User: Which surface does this nanobody cover on its target, dual specificity tyrosine-phosphorylation-regulated kinase 2-like from lampreys (Petromyzontidae)?

Target: MAKELQGRASDERYGVIRVLDTFQFRGHNCLVVELLKRSLKDVVRKGSAGRIYPRRLREYTGAILDFLLYAKGRGVVHADIKPDNILLTADGKVRVNDFGCSFYLKYKTQTVGGTLPYMAPELLLGYRVTCAVDMWALGCTVAELATGKVLFNSQTYKDHLHRCIEMGSETPDDA

Starting nanobody: DVQLQASGGGSVQAGGSLRLSCVASQNIDDFASMGWYRQVPGSQRERVALIYDEYTEYAGSVEGRFTISRDNAKNSIYLQMNNLKPEDSAVYYCRAIDPGYYWGQGTQVTVSS

Predicted complex (target, then binder):
């Protein structure tokens, strides 16, 4: 997945993790990837401010949006957008990591994967899954980076759906 | 592994009623949502009714005629189908999400005119 996306967009603006080489070793497929320093989760958790301030946050959000636009154009859903999977290079560039939950819309009907606090409610309701689930997860990610706190600190899938509905129930025309 | 067993299908005249049941192998209170779907040969499954939290939702074609309900003590959901029409004929499936998708075996509903 990541190498295929990289091969179709060869410059850094799309924020796909760079696969430098592939090989087999003792029957295993191996990847060589660029060195990445830290996740945005680490920046918030280990930083003295405990959050990311608006100017820097806008820069990171823009880079993630560029990735999502590129992925959408390729019919790819990442399906696990979260601070842990947004990494920084040594020079501060954003890279989206961990395509383990990713899929092509045209080849799959639907999967319910990813990380509970960032799951879109349509996944838990069994609605048609689109690239919009990555936009929901980005919203949850940005809120967490801005505040230092997980937006929906849910413990079960049922609890998560309930919390998402409560937030939406404050808008009377939500259909 | 979650197992769902759907039952209650059968043949009925137009205007009649049927009640479908779906029994889960685990506590249904643990699922994020449950629902009923139906499928006519050659078509994709379509959502008929959904139950989650305190809410229910229905396809427009069945609203006012069908009612989904649950009984946590019996680990079951139900679909009460009233004023049945020939176009309601299909195989009906129950579904649960926790986040995995779990489908019951289908139960045939046939409505003759």
């Amino acid at each position: 997945m990541a190498k295929e996306l990289q091969g179709r967009a060869s410059d850094e603006r799309y924020g796909v993790i760079r696969v430098l080489d592939t090989f087999q070793f003792r029957g295993h497929n191996c990847l060589v990837v660029e060195l990445l320093k830290r996740s945005l989760k680490d920046v918030v958790r280990k930083g003295s401010a405990g959050r990311i301030y608006p100017r820097r946050l806008r820069e990171y959000t823009g880079a993630i949006l560029d990735f999502l636009l590129y992925a959408k154009g390729r019919g790819v859903v990442h399906a696990d957008i979260k601070p842990d999977n947004i990494l920084l290079t040594a020079d501060g560039k954003v890279r989206v990591n961990d395509f383990g939950c990713s899929f092509y819309l045209k080849y799959k009907t639907q999967t319910v994967g990813g990380t509970l606090p960032y799951m879109a409610p349509e996944l838990l309701l069994g609605y048609r899954v689109t690239c919009a689930v990555d936009m929901w997860a980005l919203g949850c990610t940005v809120a967490e980076l801005a505040t230092g706190k997980v937006l929906f600190n849910s413990q079960t899938y049922k609890d998560h759906l309930h919390r998402c509905i409560e937030m939406g129930s404050e808008t009377p025309d939500d259909a | 592994d979650v197992q769902l067993q759907a039952s209650g299908g059968g043949s009925v005249q137009a205007g009649g009623s049927l009640r479908l049941s779906c029994v889960a192998s685990q506590n249904i209170d643990d699922f994020a949502s449950m629902g009923w779907y139906r499928q006519v040969p050659g078509s994709q499954r379509e959502r008929v009714a959904l139950i989650y939290d305190e809410y229910t939702e229905y396809a427009g074609s069945v609203e006012g005629r069908f009612t989904i309900s649950r009984d946590n003590a019996k680990n079951s959901i139900y679909l009460q189908m009233n004023n049945l029409k020939p176009e309601d004929s299909a195989v009906y499936y129950c579904r649960a999400i926790d986040p995995g998708y779990y489908w019951g075996q289908g139960t045939q509903v046939t409505v003759s005119s």

Reply: It covers a largely helical patch where the target's hydrophobic L124, L125, L161 and I165 lie alongside Y127, Y157, K158 and H162. Numbering runs sequentially along each chain, without an antibody scheme. Every structure and binding outcome here is computed, and nothing is measured. Each trial makes one mutation in the incumbent, the best design so far.

User: What does Y55H in CDR2 do?

Reply: Predicted affinity is essentially unchanged, so the starting design remains the incumbent. Histidine rests against the target's I165 as tyrosine does, suggesting that either ring can supply this contact.

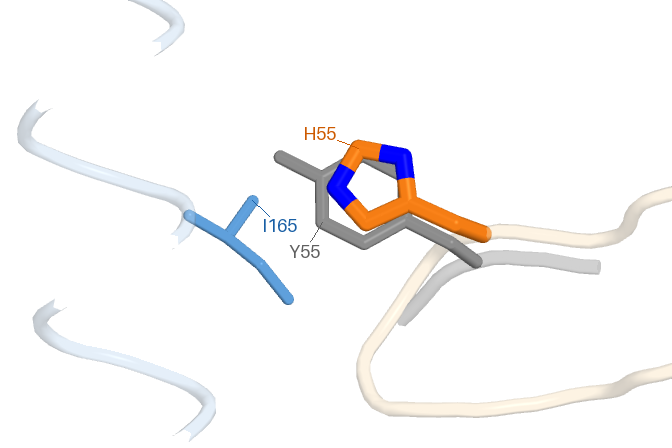
Y55H beside target I165, with the old side chain gray, the new one orange and target residues blue. Only one of the repeated predictions is pictured each time, with dashes for its possible hydrogen bonds; only those that persist from model to model count as bonds in the text.

User: And D98E in CDR3?

Reply: The predicted effect is neutral, and D98 stays. Both acids only graze the target's Y157, so the extra methylene finds nothing new to hold.

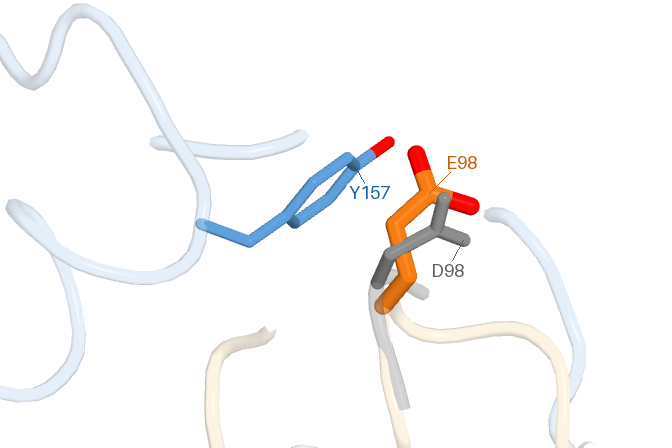
D98E with target Y157.

User: What about L50P in CDR2?

Reply: Predicted affinity decreases sharply, and the mutation is dropped. Leucine lies against the target's L125 and Y127, whereas the proline variant has no reliable docking position. Proline probably sacrifices that hydrophobic contact and, lacking a backbone NH, may distort the strand.

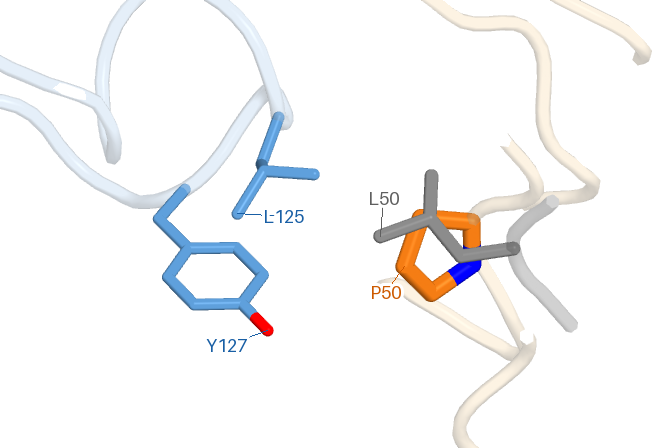
L50P with target L125 and Y127.

User: How does D53N in CDR2 fare?

Reply: Predicted affinity holds steady, so D53 stays. Asparagine still touches the target's H162 but loses aspartate's hydrogen bond to it, and the binder's P99 and Y101 lose contact with target V112. Those interactions appear dispensable in this design.

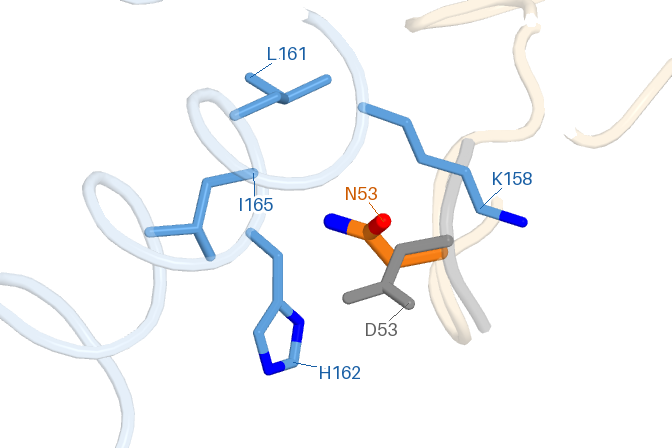
D53N among target K158, L161, H162 and I165.

User: What happens with Y55N?

Reply: The predicted effect is neutral, leaving Y55 in place. The smaller asparagine hardly reaches the target's I165, and binder P99 loses its contact with target V112. Together with Y55H, this suggests that position 55 contributes little.

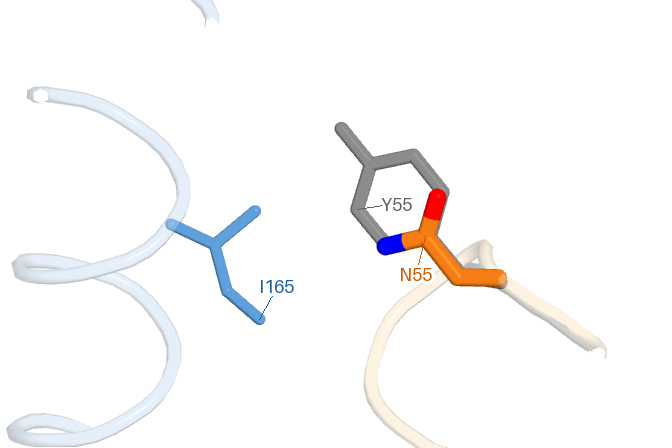
Y55N near target I165.

User: And L50F?

Reply: Predicted affinity increases, making this the new incumbent. Phenylalanine keeps the contact with target L125 and trades Y127 for G126. The binder's framework gains hydrogen bonds, from Y37 to the backbone of target G126, from Q44 to target R128, and from R47 to the backbone of target L125. Meanwhile, binder A32, Y55 and P99 lose their respective contacts with target L124, I165 and V112. The broad ring may settle the nanobody in a position that better engages its framework.

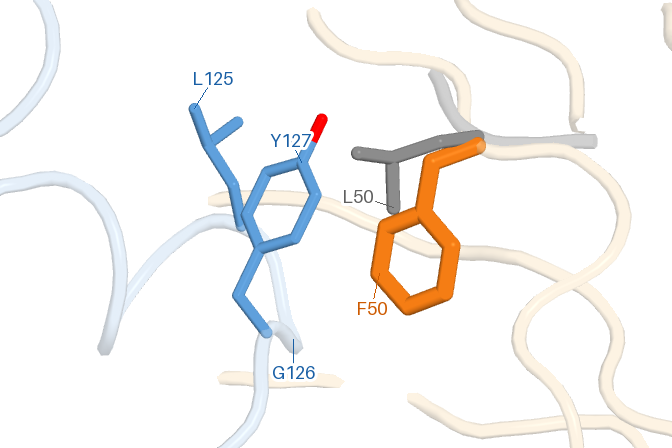
L50F with target L125, G126 and Y127.

User: What does E57W in CDR2 do?

Reply: Its predicted effect is strongly negative, so E57 stays. Glutamate hydrogen-bonds to the target's Y127, while tryptophan yields no dependable complex. The bulky indole cannot accept a hydrogen bond as a carboxylate does, and it may crowd the site.

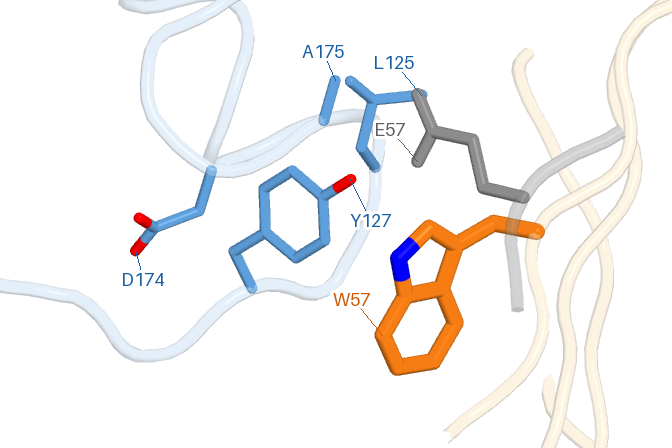
E57W with target L125, Y127, D174 and A175.

User: How about D29R in CDR1?

Reply: There is no appreciable change in predicted affinity, and D29 is retained. The salt bridge to the target's K158 disappears, but the hydrogen bond from the binder's backbone to that lysine survives. Charge seems to matter little here.

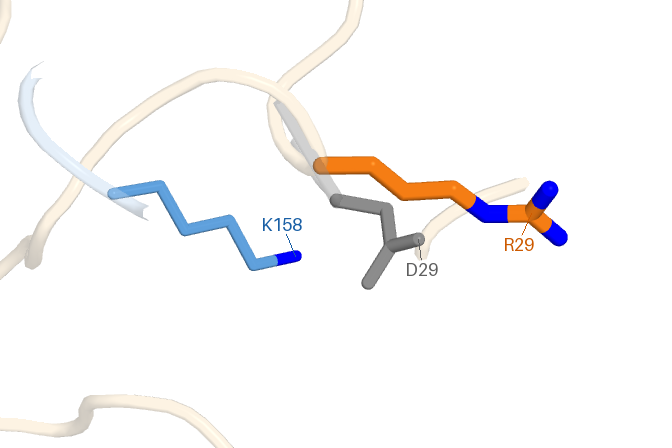
D29R beside target K158.

User: And F31V, also in CDR1?

Reply: Predicted affinity decreases steeply, so F31 stays. Phenylalanine only brushes the target's K158, yet the valine variant cannot be placed with confidence. Target contacts do not explain this, though the ring might support the loop's shape.

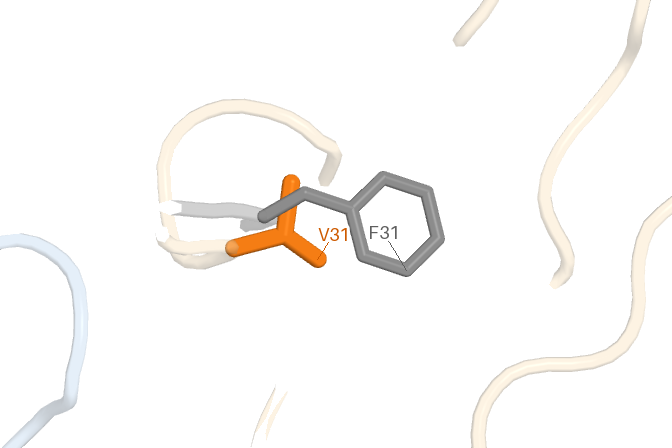
F31V, with no target residue close enough to draw.

User: What comes of D53R?

Reply: The predicted effect is strongly negative, and the incumbent stands. In that design, D53 touches and hydrogen-bonds to the target's H162 and forms a salt bridge with its K158. Arginine leaves the binding mode unresolved. Since neutral asparagine is tolerated in the starting design, added bulk or repulsion from K158 is a likelier cause than loss of the acid alone.

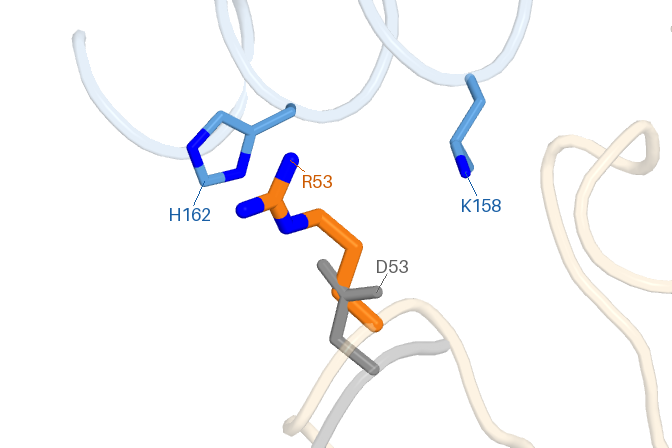
D53R with target K158 and H162.

User: What about D98G?

Reply: The predicted effect is positive, so G98 joins F50 in the incumbent. Aspartate skims the target's Y157 and K158, and glycine skims only Y157, so no new contact explains the gain. Given that glutamate makes no difference, removing the acidic side chain or freeing the CDR3 backbone may be what helps.

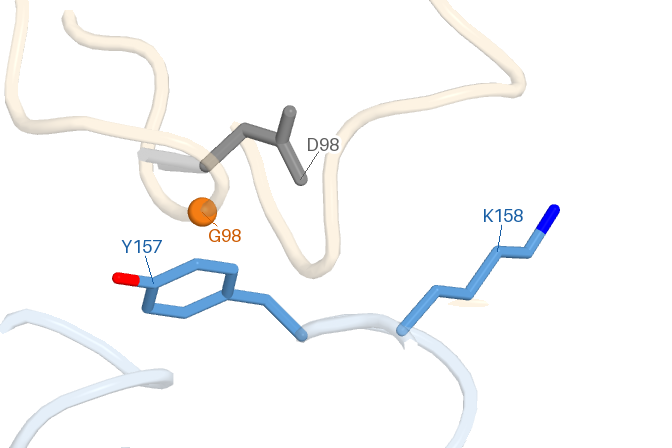
D98G near target Y157 and K158.

User: How does A32M in CDR1 fare?

Reply: A large decrease in predicted affinity rules it out. Alanine sits against the target's Y157, whereas methionine gives no trustworthy arrangement of the two proteins. There may be room for little more than a methyl group.

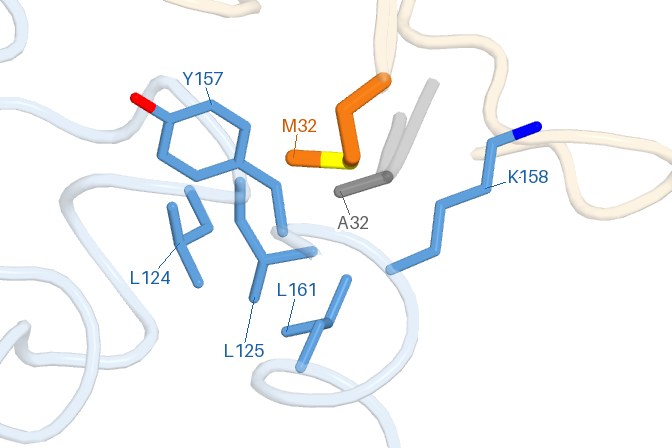
A32M among target L124, L125, Y157, K158 and L161.

User: And I97D in CDR3?

Reply: Predicted affinity decreases greatly, and I97 stays. Isoleucine makes a hydrophobic contact with the target's L124, and with aspartate no convincing complex emerges. Burying a charge against leucine is probably costly.

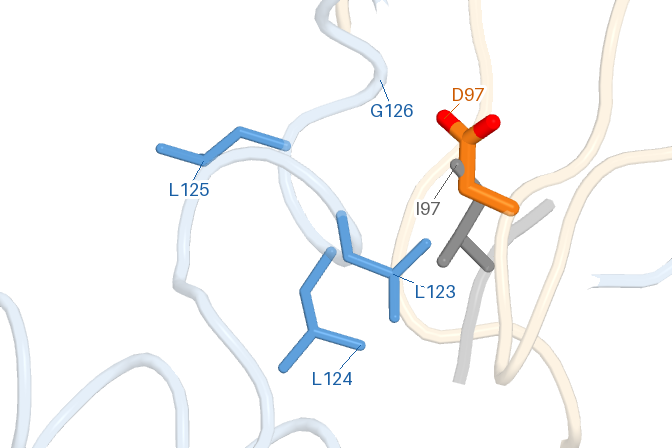
I97D with target L123, L124, L125 and G126.

User: What does S33F in CDR1 do?

Reply: This trial has a strongly negative predicted effect, so serine remains. S33 hydrogen-bonds to the backbone of target L124, while the mutant's placement is uncertain. Phenylalanine lacks the hydroxyl and is probably too large to sit so near that backbone.

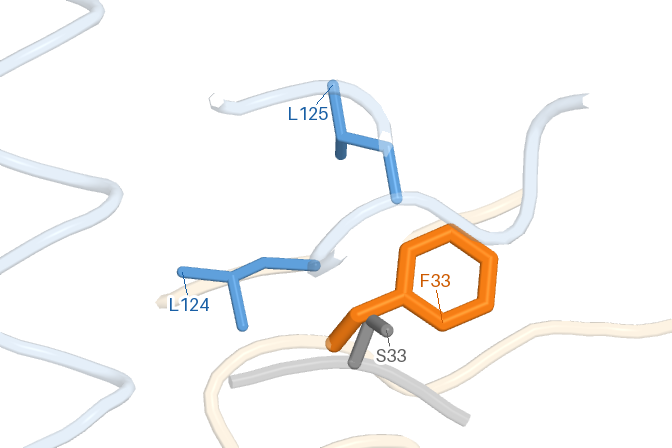
S33F beside target L124 and L125.

User: How about Y101L in CDR3?

Reply: Predicted affinity decreases by a wide margin, and Y101 is kept. Tyrosine lies against the target's loop residues T111 and V112, but the leucine variant does not dock reliably. A shorter, branched side chain may be unable to replace the ring's flat face and reach.

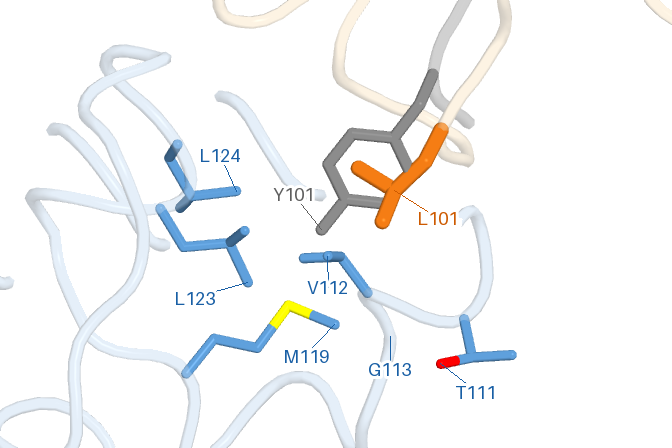
Y101L with target residues including T111, V112, M119 and L124.

User: What happens with E54K in CDR2?

Reply: Predicted affinity increases, and K54 enters the incumbent. Neither side chain makes a lasting contact with the target, and the only contact change is that binder Q44 no longer rests on target K108. The contacts do not explain the gain, although longer-range electrostatics or altered loop preferences could.

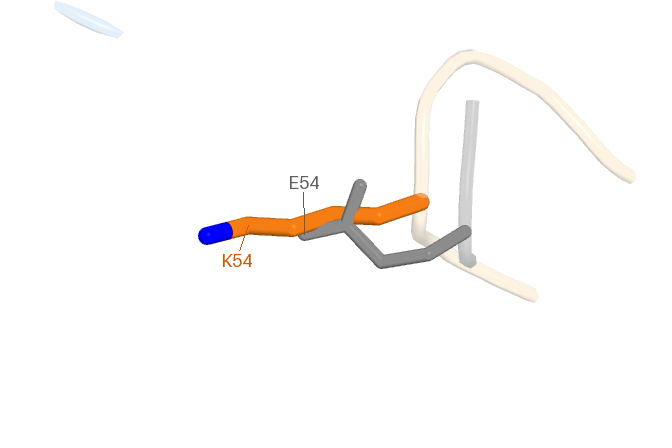
E54K, with no target residue close enough to draw.

User: And A32D?

Reply: The predicted effect is strongly negative, so A32 stays. Alanine now nestles against the target's Y157 and L161, whereas aspartate leaves no well-defined complex. Taken with A32M, this suggests a tight, nonpolar space that suits neither bulk nor charge.

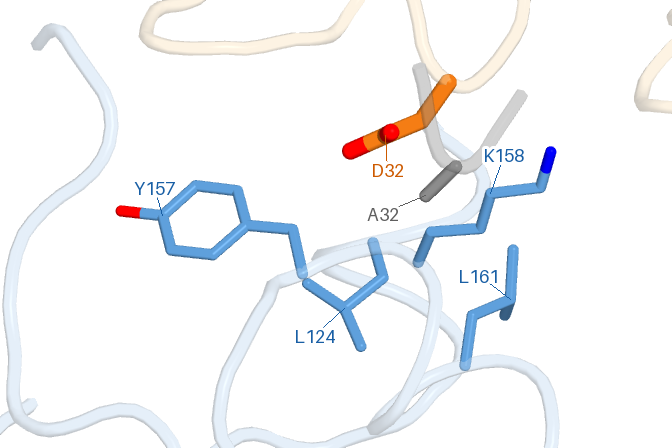
A32D among target L124, Y157, K158 and L161.

User: Which design is best overall?

Reply: The incumbent carrying L50F, E54K and D98G is best. Its predicted affinity is far above that of the starting design, though the modelled interface is only moderately confident.

Final nanobody: DVQLQASGGGSVQAGGSLRLSCVASQNIDDFASMGWYRQVPGSQRERVAFIYDKYTEYAGSVEGRFTISRDNAKNSIYLQMNNLKPEDSAVYYCRAIGPGYYWGQGTQVTVSS

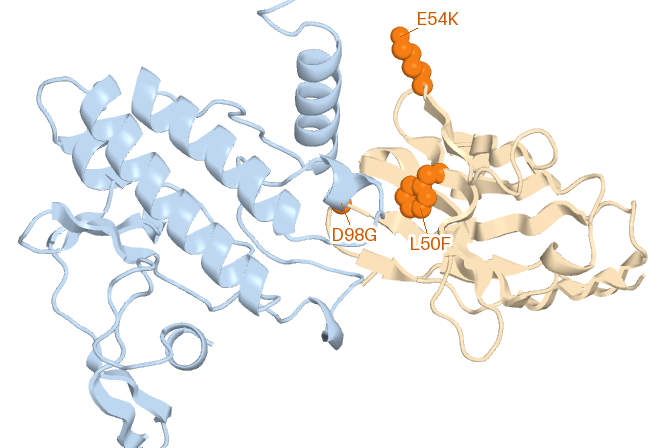
The whole final complex, with the target pale blue, the binder pale orange and the side chains that differ from the start as orange spheres.

User: What does this target want from a binder?

Reply: The predictions favor a hydrophobic center, with binder F50 on target L125 and G126, binder Y52 on target L125, L161 and I165, and binder I97 on target L124. They also favor a small, nonpolar residue at binder position 32 and tyrosine over leucine at 101.

Around that center they favor hydrogen-bonding side chains: binder S33 for the backbone of target L124, and binder E57 for target Y127. The framework's Y37, Q44 and R47 add hydrogen bonds, though their roles, like that of Y52, are untested by mutation. Binder position 53 accepts aspartate or asparagine, and 29 and 55 tolerate the changes tried. Glycine at 98 and lysine at 54 are favored despite little or no direct contact.

In the binder, the predictions argue against proline at 50, bulky replacements at 32, 33 and 57, aspartate at 32 and 97, and arginine at 53. They also disfavor shrinking F31 to valine, a reminder that a residue can matter while scarcely meeting the target.